# Mutating a minibinder against an *Azospirillum thermophilum* ribbon-helix-helix protein

The binder covers a largely helical surface of a ribbon-helix-helix domain-containing protein from *Azospirillum thermophilum*, where nonpolar and aromatic side chains lie among charged ones.

Target sequence: MARTSGGKEGPLLVCRNVKVSGRRTSLRMEPYIWESLKEICEREGMTLNEICTQIDQRKGEANLTASIRVFIVSYYRTAIGVRGFSENGPSSILRKAMDDAVPLDD

Starting minibinder, 89 residues: SPEEMLIKLLKEWGKNPKEIVKDIAEIDHPRIIKNVFDIFKHFFKDDPEFLEKMIEALKEVIPKAPPKIQKVLKEIKKEFEEALKKLKQ

Folding the sequences together gives this model.
């Protein structure tokens, strides 16, 4: 088991430093989460810092890594469902996924 | 493809039902919580081991959750219990 926070039975977590809302933050998440974030960043033309910042600004009191996981699920579900919207570009997928996963208000 | 990425994500995250419930309950938003659990229920509807583990994880988390989301978690648990019951028939 690589150096992780999961201990003897948890998933392998990869720790990376990310600049979120102007502050350096240490995030510990599974490799497949990091891979998904990389792909979404590439599709949206955004950096990891920018996406994490948007999530952080919207999440309110929720845990940032939990919010990131929900966002990724929502992003791919949205991408599957918006074939009729795809001509407007990837930013419409990002906006809907953020609204569905990390709404600013109740 | 988005479908392949979603399938991969759900399979990997689904290995740890307790972590799913813990992470999603921290979102503290009933509508979002319901939406994500519906995705898991649909994807794992034919997997009794997953359904059993999810029900057990929900039992553990519900009493610790904020009152405003306890109601939705109880509804979700009943839905997983119903899905499991159908498989055992």
């Amino acid at each position: 088991m690589a150096r992780t926070s999961g201990g003897k039975e948890g998933p392998l977590l990869v720790c990376r430093n990310v600049k979120v809302s102007g502050r350096r933050t240490s995030l510990r998440m599974e490799p497949y989460i990091w891979e998904s974030l990389k792909e979404i960043c590439e599709r949206e033309g955004m950096t990891l810092n920018e996406i994490c910042t948007q999530i952080d600004q919207r999440k309110g009191e929720a845990n940032l890594t939990a919010s990131i996981r929900v966002f990724i699920v929502s992003y791919y579900r949205t991408a599957i469902g918006v074939r009729g919207f795809s001509e407007n570009g990837p930013s419409s997928i990002l906006r809907k996924a953020m609204d569905d996963a990390v709404p600013l208000d109740d | 493809s988005p479908e392949e990425m979603l399938i991969k994500l759900l399979k990997e995250w689904g290995k740890n039902p307790k972590e799913i419930v813990k992470d999603i309950a921290e979102i503290d938003h009933p509508r979002i919580i319901k939406n994500v659990f519906d995705i898991f229920k649909h994807f794992f509807k034919d997997d009794p081991e997953f359904l059993e583990k999810m029900i057990e994880a929900l039992k553990e988390v519900i009493p610790k959750a904020p009152p405003k989301i306890q109601k939705v978690l109880k509804e979700i648990k009943k839905e997983f219990e119903e899905a499991l019951k159908k498989l055992k028939q």

The binder's first helix lies against target Tyr32, Ile72, Val73, Tyr76 and Ile80. Its second and third helices and the loop between them reach target Ala66, Arg69, Val70, Arg77 and Pro103. All structures and binding effects here are computed and await experimental testing. Each candidate is made from the baseline, the best design so far, and compared with it.

## I39H

Binder Ile39, in helix 3, packs against target Val73 and Arg77. The I39H substitution is predicted to be neutral for affinity and is not kept. Histidine retains both contacts and hydrogen-bonds to Arg77, while binder Asp23 loses touch with target Ala66. An added hydrogen bond need not pay, since polar groups must shed water to form it.

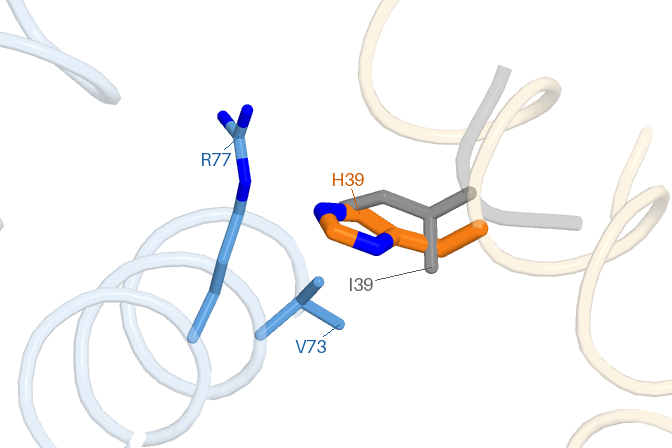
I39H beside target Val73 and Arg77, with the old side chain gray, the new one orange and target residues blue. Each close-up shows one of several predicted models, with close polar atoms joined by dashes; the text follows the consensus of the predictions, so the two can differ.

## E26R

Binder Glu26, in helix 2, only grazes target Ala62 and Asn63. Benchmarked against the baseline, E26R ranks lower for predicted binding and is dropped. The complex cannot be modeled with confidence, and the sparse original contacts do not explain why.

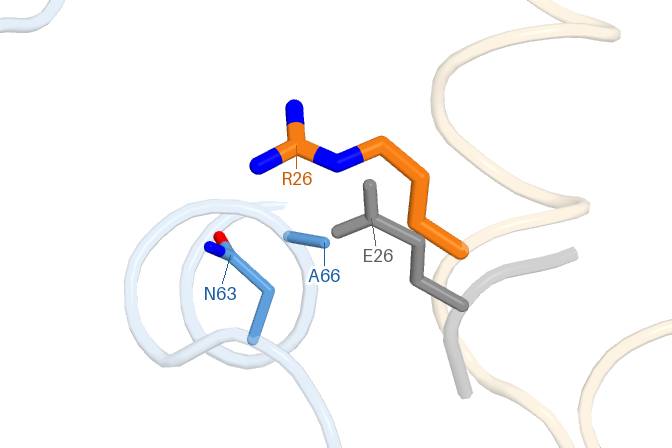
E26R near target Asn63 and Ala66.

## D23Q

Binder Asp23, in helix 2, touches target Ala66 and forms a salt bridge with target Arg69. Think of D23Q as an upgrade to predicted binding; it becomes the baseline. Glutamine gives up the salt bridge and packs against Arg69. Its longer, neutral side chain may fit better here and cost less to withdraw from water.

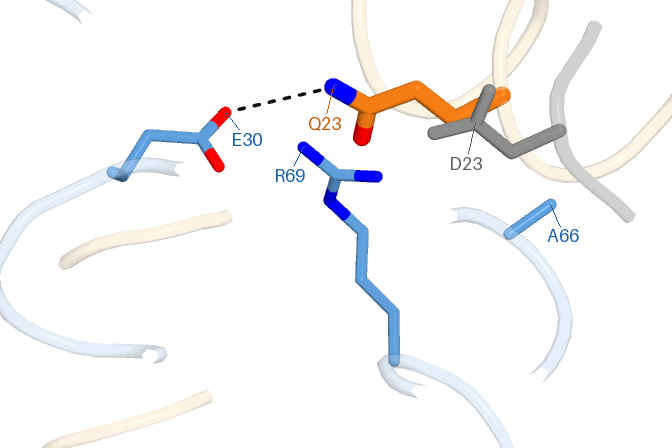
D23Q with target Glu30, Ala66 and Arg69.

## E56K

Binder Glu56, in helix 4, has no persistent contact with the target. Predicted binding after E56K deteriorates sharply, so the mutation is rejected. No reliable binding arrangement emerges. Contacts offer no explanation, though the charge reversal might disturb the binder's own fold.

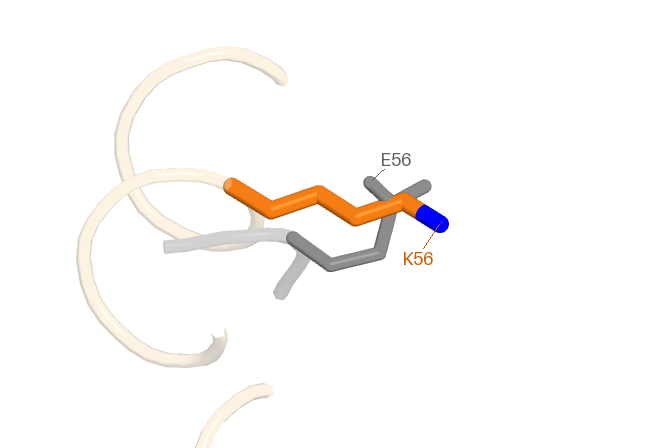
E56K, with no target residue close enough to draw.

## I27V

Binder Ile27, in the loop after helix 2, rests on target Ala66 and Val70. The I27V substitution leaves predicted affinity about the same, and isoleucine stays. Valine reaches both partners, suggesting that the extra carbon contributes little.

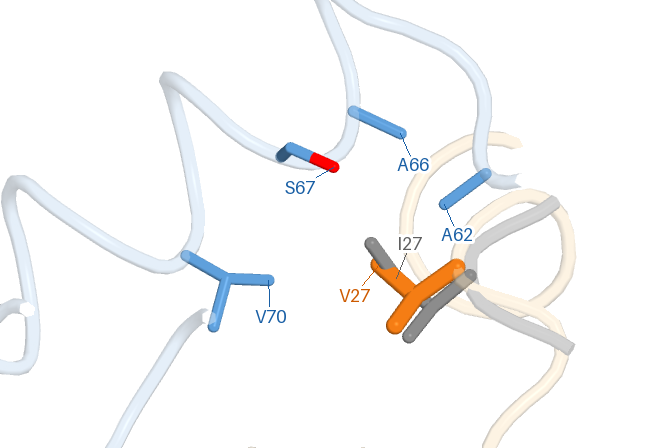
I27V among target Ala62, Ala66, Ser67 and Val70.

## I32V

In the baseline, binder Ile32 of helix 3 packs against target Pro103. The I32V variant ranks higher for predicted binding and is carried forward with D23Q. Valine touches target Ala101 as well as Pro103. Elsewhere, binder His29 gains contact with Pro103, and binder Pro2 with target Phe85. The smaller side chain probably lets the surfaces settle together more closely.

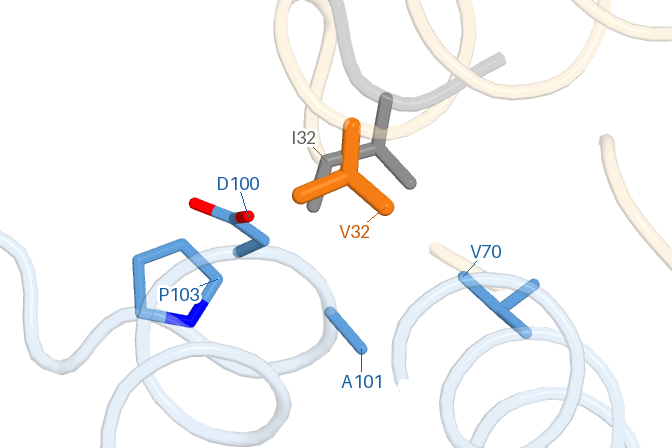
I32V with target Val70, Asp100, Ala101 and Pro103.

## N16D

Binder Asn16, in the loop after helix 1, makes no lasting target contact. N16D amounts to a neutral mutation for predicted binding and is set aside. Aspartate also stays clear of the target, which may be why its charge matters little. Binder Pro2 loses its contact with target Phe85.

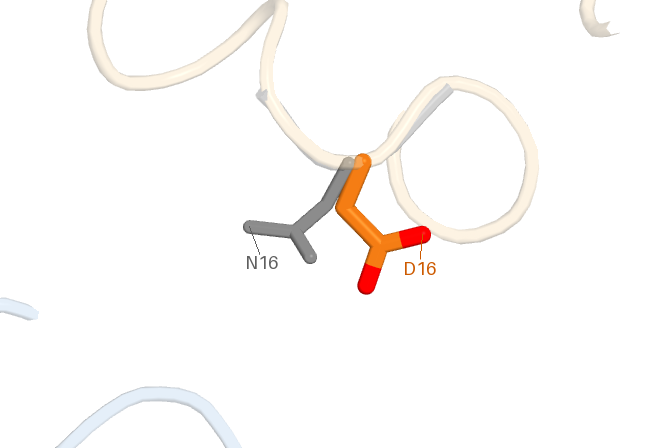
N16D, with no target residue within drawing range.

## F43Y

Binder Phe43, in helix 3, does not consistently touch the target. Predicted binding improves after F43Y, which joins the baseline. Tyrosine just brushes target Ile80, and binder Glu19 gains contact with target Pro11. The added hydroxyl may suit a partly exposed edge, but such light contacts leave the cause uncertain.

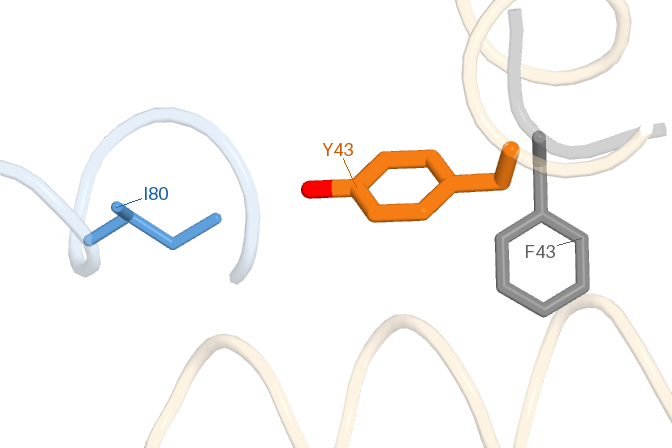
F43Y near target Ile80.

## H29I

Binder His29, in the loop before helix 3, lies against target Pro103. The H29I substitution greatly reduces predicted affinity and is discarded. The binder adopts a different orientation, with Ile29 against target Phe85. Histidine's flat, polar ring may help specify the original placement, whereas a branched hydrocarbon may favor another nonpolar patch.

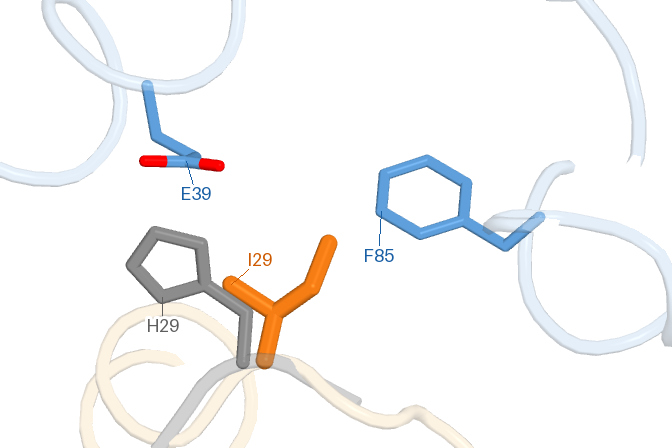
H29I with target Glu39 and Phe85, the old binder superimposed on the new pose.

## I27V with D23Q/I32V/F43Y

Binder Ile27 still contacts target Ala66 and Val70 when I27V is tried in the updated baseline. The variant ranks about equally for predicted binding and is not adopted. Valine preserves both contacts, although binder Glu26 no longer packs against target Asn63. Either branched nonpolar residue seems adequate.

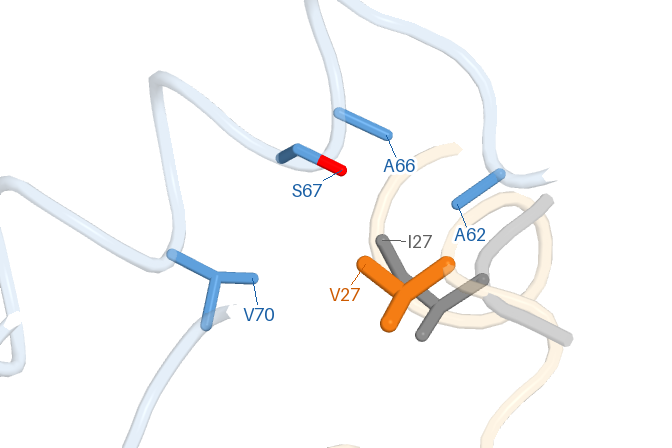
I27V beside target Ala62, Ala66, Ser67 and Val70.

## M5E

Binder Met5, in helix 1, packs against target Glu39 and Tyr76. In the prediction, M5E is a neutral change, so methionine remains. Glutamate keeps the Tyr76 contact but brings a like charge close to Glu39, a repulsion that water may screen. Binder Ile27 gains target Ser67, while binder Glu19 loses target Pro11.

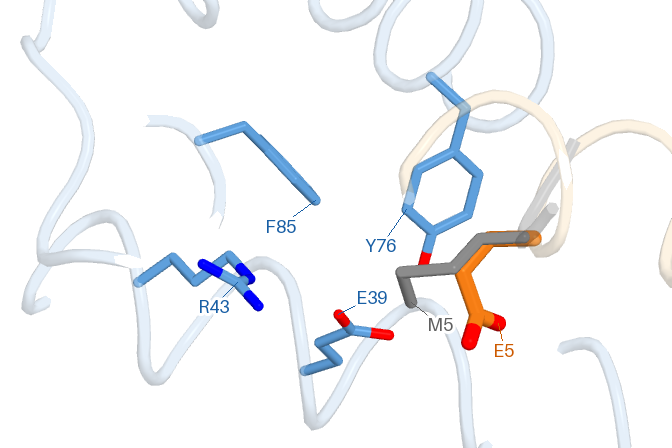
M5E with target Glu39, Arg43, Tyr76 and Phe85.

## V36P

Binder Val36, in helix 3, sits against target Val70. Predicted binding after V36P falls steeply, and valine is retained. Proline makes no stable target contact, and the binder shifts. Binder Pro2 leaves target Ile80, binder Glu19 leaves target Pro11, and binder Glu26 loses its backbone hydrogen bond to target Asn63. Lacking an amide hydrogen, proline probably distorts the helix.

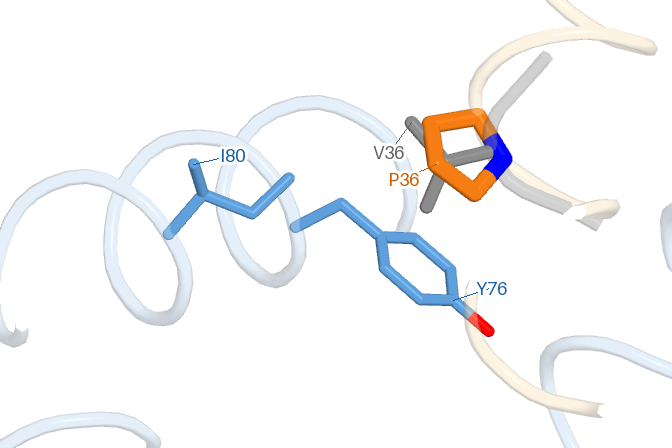
V36P with target Tyr76 and Ile80, the old binder overlaid on the new pose.

## M5K

Binder Met5, against target Glu39 and Tyr76, now becomes lysine. The M5K substitution has little effect on predicted affinity and is not kept. Lysine maintains both contacts and forms a salt bridge with Glu39. Since opposite charges fare alike at position 5, electrostatics seems to count for little here.

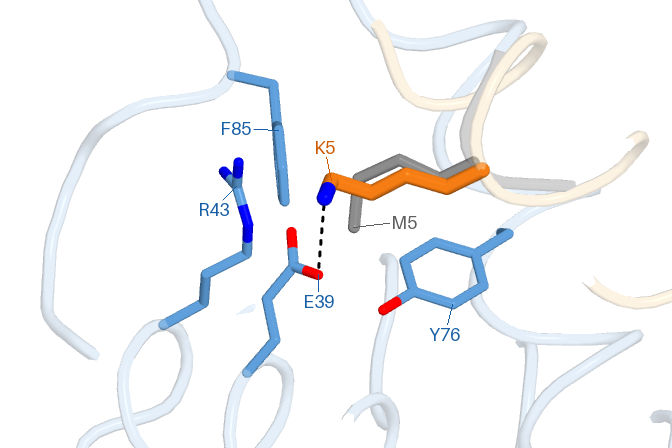
M5K among target Glu39, Arg43, Tyr76 and Phe85.

## L9R

Binder Leu9, in helix 1, nestles against target Tyr32, Ile72 and Val73. Set against the baseline, L9R ranks far lower for predicted binding and is rejected. Modeling yields no trustworthy placement. Arginine would probably force a bulky charged group into a nonpolar patch that poorly compensates for its lost hydration.

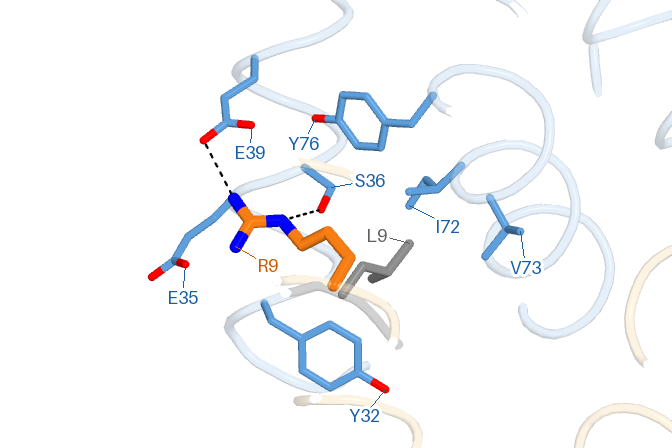
L9R with target Tyr32, Glu35, Ser36, Glu39, Ile72, Val73 and Tyr76.

## M5Q

Glutamine replaces binder Met5, the neighbor of target Glu39 and Tyr76. Think of M5Q as neutral for predicted binding; the baseline stands. Glutamine packs only against Tyr76. Every residue tried here keeps that contact, so a chain long enough to reach the ring may suffice.

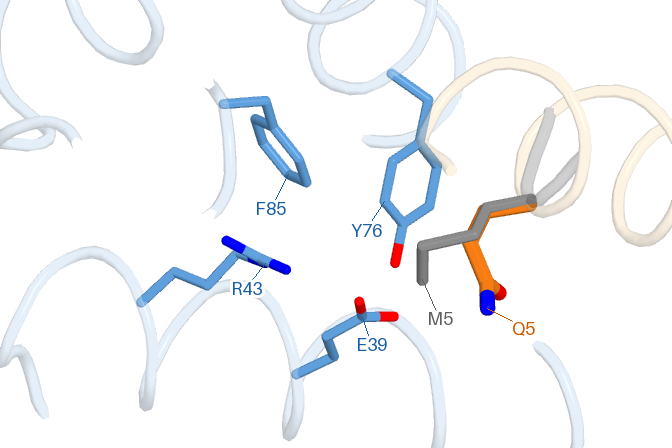
M5Q beside target Glu39, Arg43, Tyr76 and Phe85.

## I27K

Binder Ile27, which covers target Ala66 and Val70, changes to lysine. Predicted binding deteriorates after I27K, and the mutation is dropped. Lysine instead touches target Ala62 and hydrogen-bonds to target Ser67, while the backbone bond between binder Glu26 and target Asn63 disappears. The new polar contact apparently cannot replace the nonpolar packing that isoleucine and valine both supply.

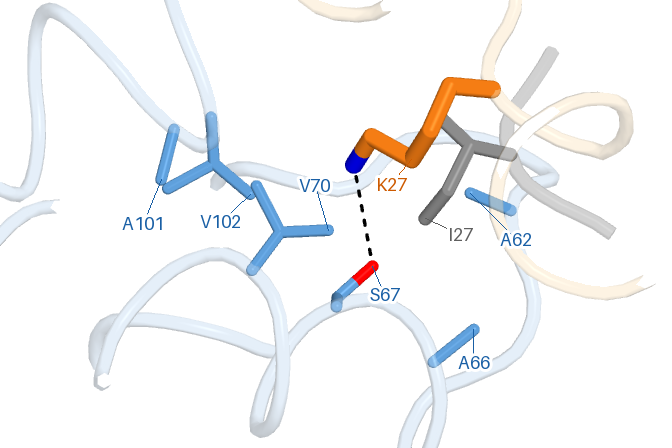
I27K with target Ala62, Ala66, Ser67, Val70, Ala101 and Val102.

## L6A

Binder Leu6, in helix 1, spans target Val73, Tyr76 and Arg77. The L6A substitution strongly reduces predicted affinity, so leucine stays. Alanine reaches only Tyr76, and binder Glu26 loses its backbone bond to target Asn63. Because alanine suits helices well, the likely cause is a gap in the packing.

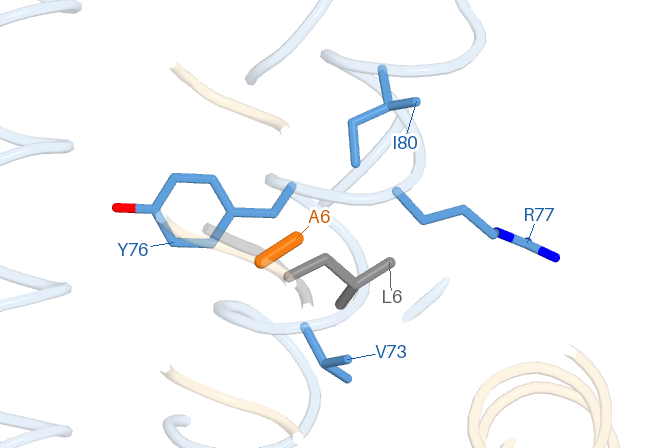
L6A with target Val73, Tyr76, Arg77 and Ile80.

## E26K

Binder Glu26 now packs against target Asn63, and their backbones share a hydrogen bond. The E26K variant ranks level with the baseline for predicted binding and is not adopted. Lysine preserves both interactions, plausibly because a backbone bond needs no particular side chain. Binder Ile27 gains target Ser67, and binder Glu19 loses target Pro11. Positive charge alone therefore seems not to explain E26R, although that candidate came from an earlier baseline.

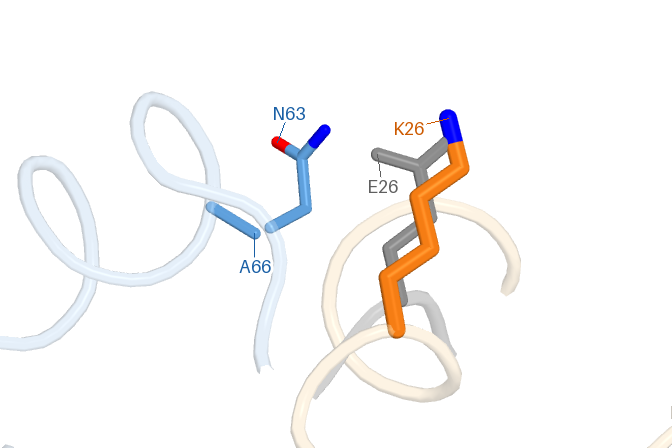
E26K near target Asn63 and Ala66.

## D23Q/I32V/F43Y

The best design carries D23Q/I32V/F43Y and ranks far above the start for predicted binding. In its confidently modeled interface, binder Gln23 also hydrogen-bonds to target Glu30.

Final sequence: SPEEMLIKLLKEWGKNPKEIVKQIAEIDHPRVIKNVFDIFKHYFKDDPEFLEKMIEALKEVIPKAPPKIQKVLKEIKKEFEEALKKLKQ

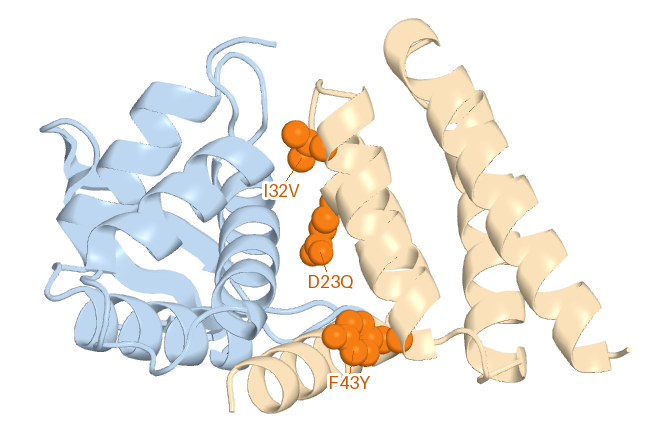
The final complex, with the target pale blue, the binder pale orange and the side chains of D23Q/I32V/F43Y as orange spheres.

## What this target wants from a binder

The predictions favor substantial nonpolar side chains at binder positions 6 and 9, where leucines cover the patch around target Val73. Binder Trp13 packs there too, but was never varied. Isoleucine or valine at binder position 27, with valine at 36, suits target Val70. Near target Pro103, the models favor histidine at binder position 29 and valine at 32. They also prefer glutamine to aspartate at 23, opposite target Arg69, and tyrosine to phenylalanine at 43.

Binder position 5 appears tolerant of long side chains of any charge, and extra polar bonds from positions 5 or 39 bring no predicted gain. The models argue against shrinking Leu6 to alanine, placing positive charge at 9 or 27, and introducing arginine at 26, isoleucine at 29 or proline at 36. They also disfavor lysine at 56, even though the original glutamate has no steady contact with the target.